# A nanobody against a Planctomycetia response regulator

A cysteine lies in one of the helices of this site, with a methionine and a leucine from another helical stretch and several polar side chains for company. The target is a response regulator from Planctomycetia, possibly just one domain of it, and the binder is a nanobody.

Target sequence: MTATLPQRDLHILITDDDPNMRAMLREIVEAVGAFKTHLAANGNEACEIAQSETVHLALLDYQMPQLTGMETLQLLRQMQEVLPAILITADATLELVRKAMNAQFYSVIPKPFSKNVVTTTVVRALIRFYGDNVVENPKNGEPPASKPAEPAATTPDKPLQ

Starting nanobody: QVQLQESGGGLVQPGGSLRLSCAASGRTDNLNTMGWFRQAPGKGREFVASILWILGKTDYTDSVKGRFTISRDNAKNTMYLQMNNLKPEDTATYYCARGRTYYPRLDEGEADHWGQGTQVTVSS

All structures here are modeled, and every verdict on binding is a prediction drawn from them, not a measurement. Numbering runs sequentially along each chain, without an antibody scheme. Substitutions are always in the nanobody, and each variant is compared with the parent sequence, the best design up to that point.

## The target's helices and their rim

Q: True or false: Y102G, in CDR3, strengthens predicted binding.

A: False; predicted binding gets weaker. The tyrosine packs against the target's N44, C47, Q51 and M79, and hydrogen-bonds to Q51 and, through its backbone, to N44. Glycine yields no reliable pose, plausibly because it leaves that surface uncovered and loosens the loop.

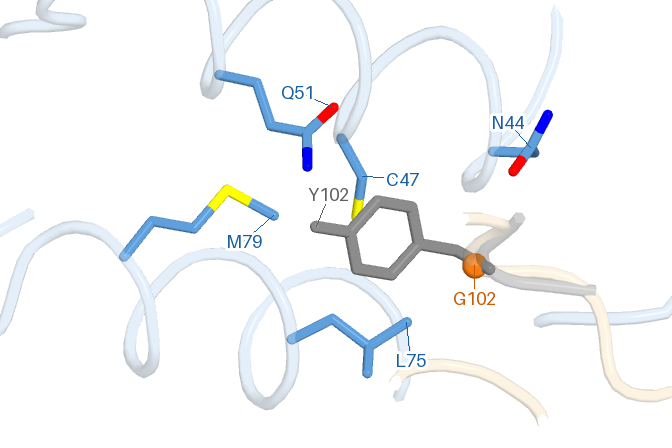
Y102G laid onto the parent's pose near target C47, Q51 and M79, with the old side chain gray, the new one orange and target residues blue. In every panel, a dashed line is a polar contact in that particular model; a bond that most other predictions lack is treated as absent in the text.

Q: If we make K57Y, in CDR2, do we lose predicted affinity?

A: Yes, it falls. The lysine forms a salt bridge with the target's E71 and a hydrogen bond to the backbone of Q66. The variant cannot be placed with confidence, but losing a positive charge beside a glutamate is a likely cost.

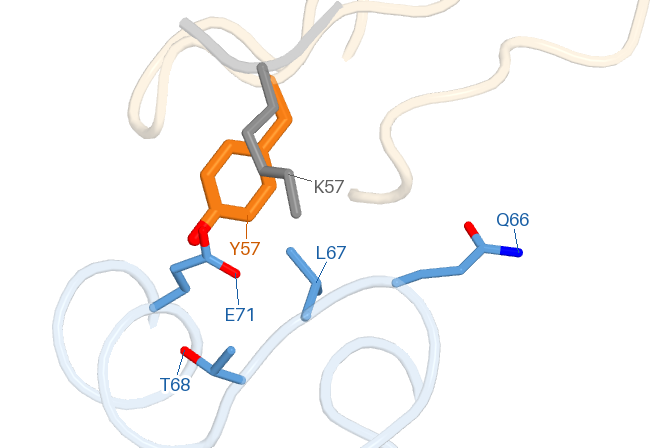
K57Y laid onto the parent's pose near target Q66 and E71.

Q: Is Y102W a neutral change for predicted binding?

A: No, it's beneficial. Tryptophan keeps the backbone bond to the target's N44 and the packing on C47, Q51 and M79, and extends to E48 and L75. In this model it gives up the Q51 hydrogen bond and the packing on N44, which its broader ring seems to repay by covering more nonpolar surface. Y102W enters the parent sequence.

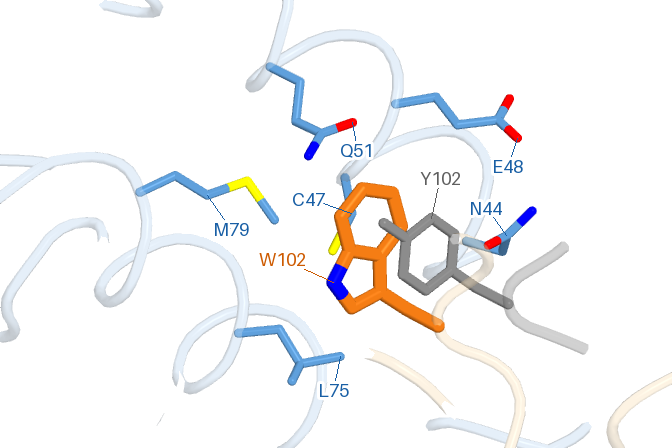
Y102W with target C47, E48, L75 and M79.

Q: Is the modeled interaction likely to be reinforced by T101E, in CDR3?

A: No, it is likely undermined, and badly. Threonine only grazes the target's N44, and the variant has no dependable pose, so contacts don't explain the loss. Repulsion from the target's nearby E48 or a disturbed loop are possibilities.

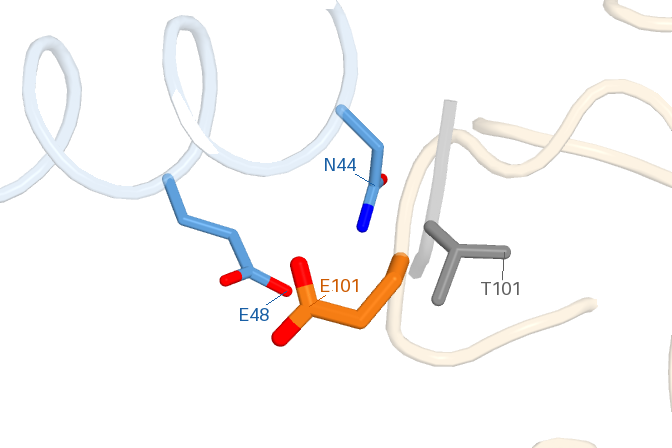
T101E laid onto the parent's pose near target N44 and E48.

## CDR2 and CDR1

Q: True or false: L52Y, in CDR2, strengthens predicted binding.

A: False; predicted binding gets much weaker. The leucine lightly brushes the target's L67 and L75. Modeling finds no convincing pose with tyrosine, which may be too bulky for this spot.

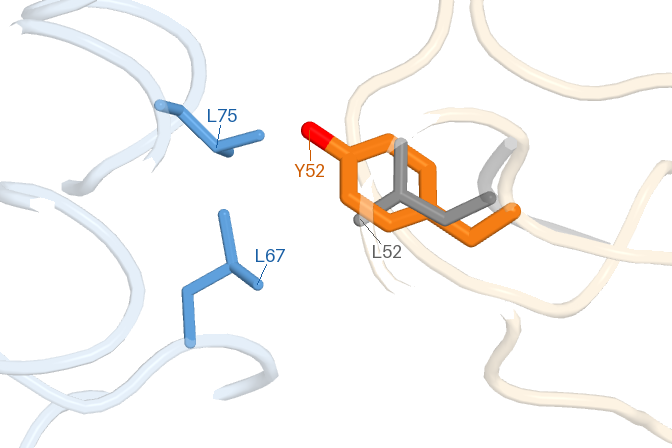
L52Y with target L67 and L75.

Q: If we make L55V, in CDR2, do we lose predicted affinity?

A: Yes, it falls steeply. The leucine rests on the target's E71, Q74 and L75, whereas the variant's placement is uncertain. With its neighbors unchanged, the shorter, branched valine may fit this helix poorly.

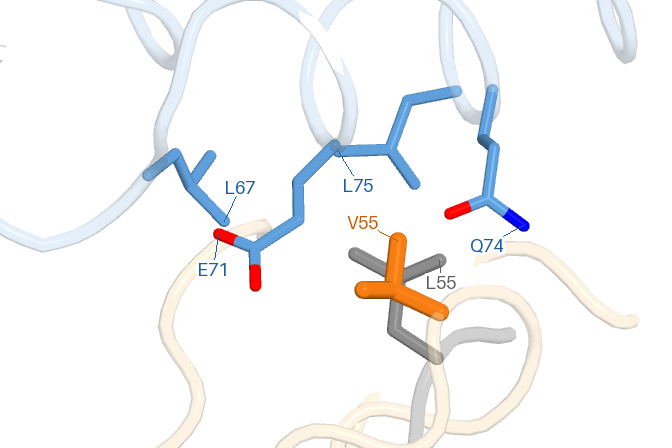
L55V with target E71, Q74 and L75.

Q: Is D29S, in CDR1, a neutral change for predicted binding?

A: Yes, about neutral. Neither aspartate nor serine makes lasting contact with the target, so the charge here appears to matter little. The parent sequence keeps D29.

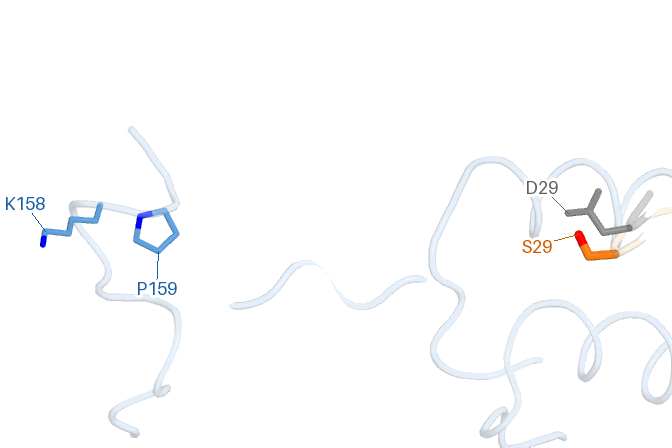
D29S with target K158 and P159.

## The target's Q66–L67 loop and neighboring helix

Q: Is the modeled interaction likely to be reinforced by Y103L, in CDR3?

A: Yes, likely reinforced. Leucine drops the tyrosine's hydrogen bond to the target's N42, keeps the packing on N44 and Q66, and adds L67. The nanobody's P104 now packs on target Q66 and L67, and the backbone of its R105 hydrogen-bonds to Q66. Leucine apparently lets CDR3 settle closer, and Y103L joins Y102W in the parent sequence.

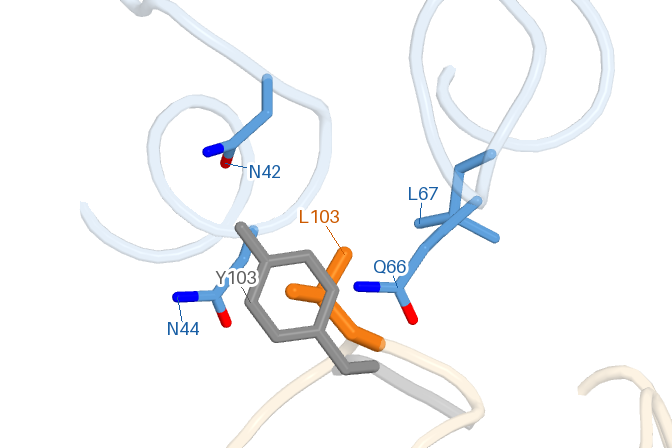
Y103L with target N42, N44, Q66 and L67.

Q: True or false: L55V strengthens the predicted binding of this new parent.

A: False; predicted binding again gets much weaker. Valine holds the target's E71 and L75 but loses Q74, which instead bonds to the backbone of the nanobody's I54. In CDR3, P104 and R105 both let go of target Q66, suggesting that a change in one loop shifts how the other sits.

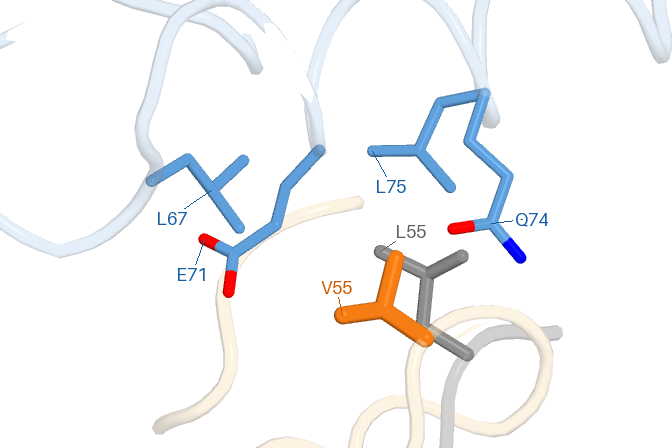
L55V with target E71, Q74 and L75.

Q: If we make L103V, do we lose predicted affinity?

A: Yes, a great deal. Valine still touches the target's N44 and Q66 but misses L67. The nanobody's P104 comes off target Q66 and L67, and its L52 comes off L75. Being nonpolar is apparently not enough here; leucine's length and shape seem to matter.

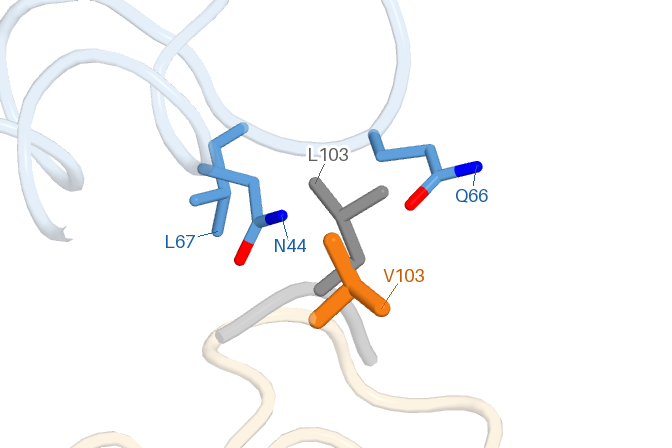
L103V with target N44, Q66 and L67.

## Where CDR2 and CDR3 meet the target

Q: Is I54V + K57E + L103D neutral for predicted binding?

A: No, it's strongly detrimental, and no trustworthy pose emerges. In the parent, I54 in CDR2 packs on the target's L75 and Q78. K57E puts a like charge near target E71, and L103D puts a charge near target L67. Either could hurt, but this variant cannot apportion blame among its substitutions.

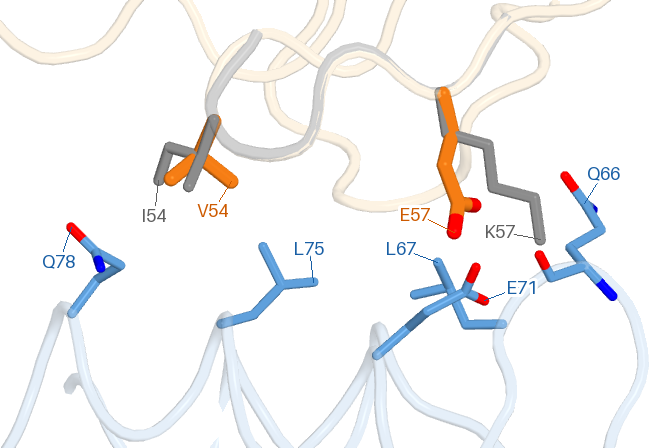
I54V + K57E laid onto the parent's pose near target E71, L75 and Q78.

Q: Is the modeled interaction likely to be reinforced by I54V + W102Y + L103Y?

A: No, it is likely undermined by a wide margin. V54 keeps the isoleucine's contacts with the target's L75 and Q78. Y102, however, loses target L75, and Y103 regains the N42 bond but loses L67. The contacts that the nanobody's P104 and R105 had gained also vanish. Undoing both earlier gains probably explains much of this, though V54 is not tested separately.

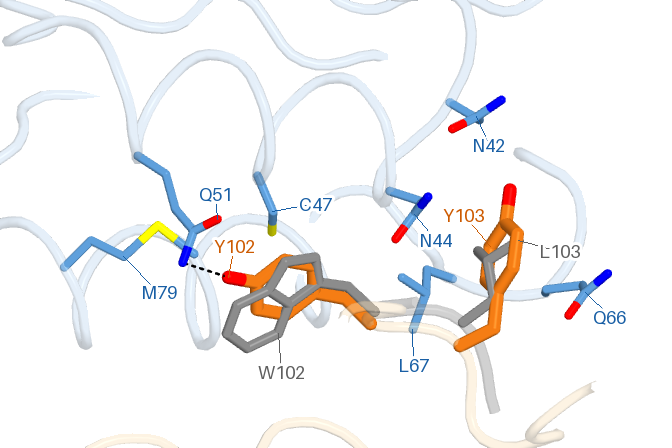
W102Y + L103Y with target N42, C47, Q66, L67 and M79.

Q: True or false: W102S strengthens predicted binding.

A: False; predicted binding gets weaker. Serine retains the backbone bond to the target's N44 and touches N44 and C47. It loses L75, M79 and Q51, with which tryptophan also hydrogen-bonds in this parent. As with glycine, a small residue seems unable to span the helices.

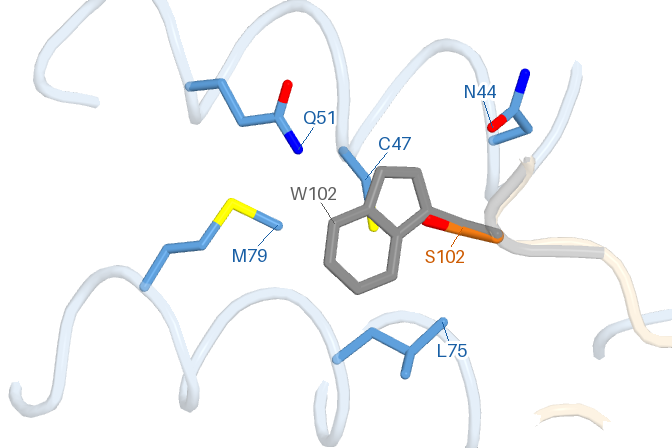
W102S with target C47, Q51, L75 and M79.

Q: If we make L52W + K57H + W102Y, do we lose predicted affinity?

A: Yes, it falls sharply, and the pose is unresolved. Tryptophan adds bulk where leucine meets the target's L75, histidine is a shorter and mostly uncharged partner for target E71, and tyrosine shrinks the ring at 102. Each resembles an earlier unfavorable choice, but their shares are unknown.

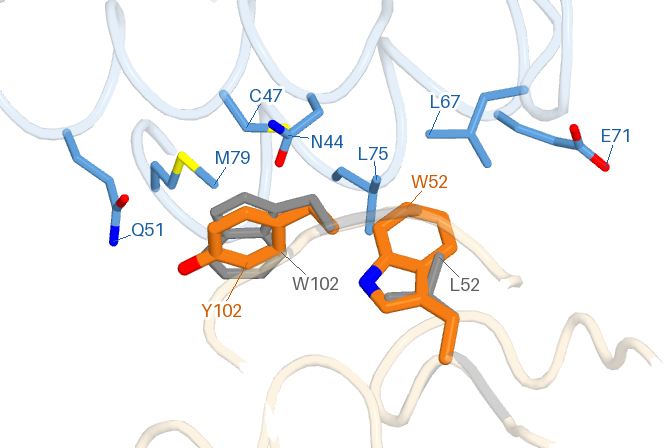
L52W + W102Y laid onto the parent's pose near target C47, L67, L75 and M79.

Q: Is L52V + I54V + L55V neutral for predicted binding?

A: No, it's beneficial. V52 only skims the target's L75, V54 adds Q74 to its packing on L75 and Q78, and V55 covers E71, Q74 and L75 as leucine did. The nanobody's W102 gains target E48 but loses its N44 packing and Q51 hydrogen bond, while L103 leaves Q66.

These mixed contacts don't readily explain the gain. Since L55V alone is harmful in both earlier parents, trimming the neighbors together may let CDR2 seat differently. All three valines enter the parent sequence.

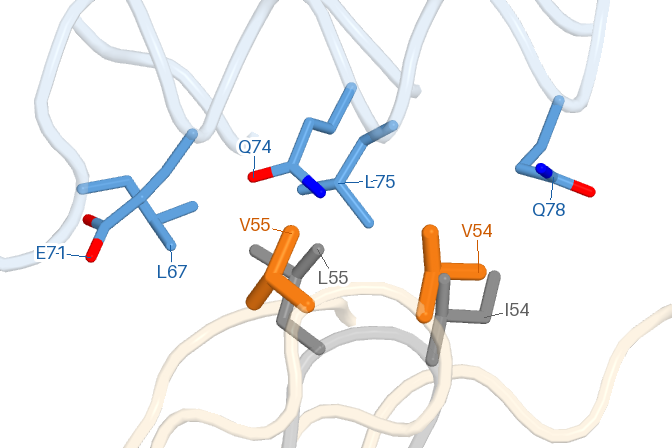
I54V + L55V with target E71, Q74, L75 and Q78.

Q: Is the modeled interaction likely to be reinforced by N32Y + T101G + W102F?

A: No, it is likely undermined severely, with no credible pose to inspect. In the parent, N32 in CDR1 has no persistent target contact, T101 grazes the target's N44, and W102 spans the helices. A smaller ring beside a flexible glycine could weaken CDR3's hold, but no substitution is isolated.

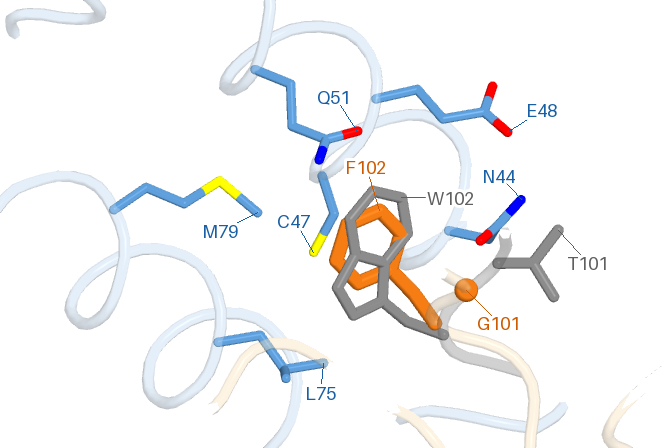
T101G + W102F laid onto the parent's pose near target N44, C47, L75 and M79.

## The whole interface

The best design carries L52V + I54V + L55V + Y102W + Y103L. Its modeled interface is confident, and it is predicted to bind far better than the starting nanobody.

Final nanobody: QVQLQESGGGLVQPGGSLRLSCAASGRTDNLNTMGWFRQAPGKGREFVASIVWVVGKTDYTDSVKGRFTISRDNAKNTMYLQMNNLKPEDTATYYCARGRTWLPRLDEGEADHWGQGTQVTVSS

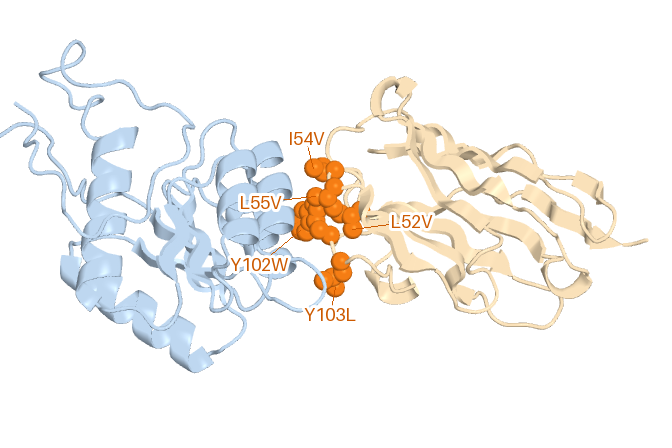
The final complex, with the target pale blue, the nanobody pale orange and side chains that differ from the start as orange spheres.

What does this target want? In CDR3, the predictions favor a large aromatic at 102, with tryptophan the best tried, covering the target's C47, E48, Q51, L75 and M79 while its backbone bonds to N44. They prefer leucine at 103, against target N44, with P104 lying on target Q66 and L67.

In CDR2, they favor lysine at 57, pairing with the target's E71 and the Q66 backbone. Compact nonpolar residues suit 52, 54 and 55 around target L75, with the valines introduced as a set.

The predictions argue against small residues at 102, valine or tyrosine at 103, glutamate at 101, aromatics at 52, losing the positive charge at 57, and shortening 55 on its own.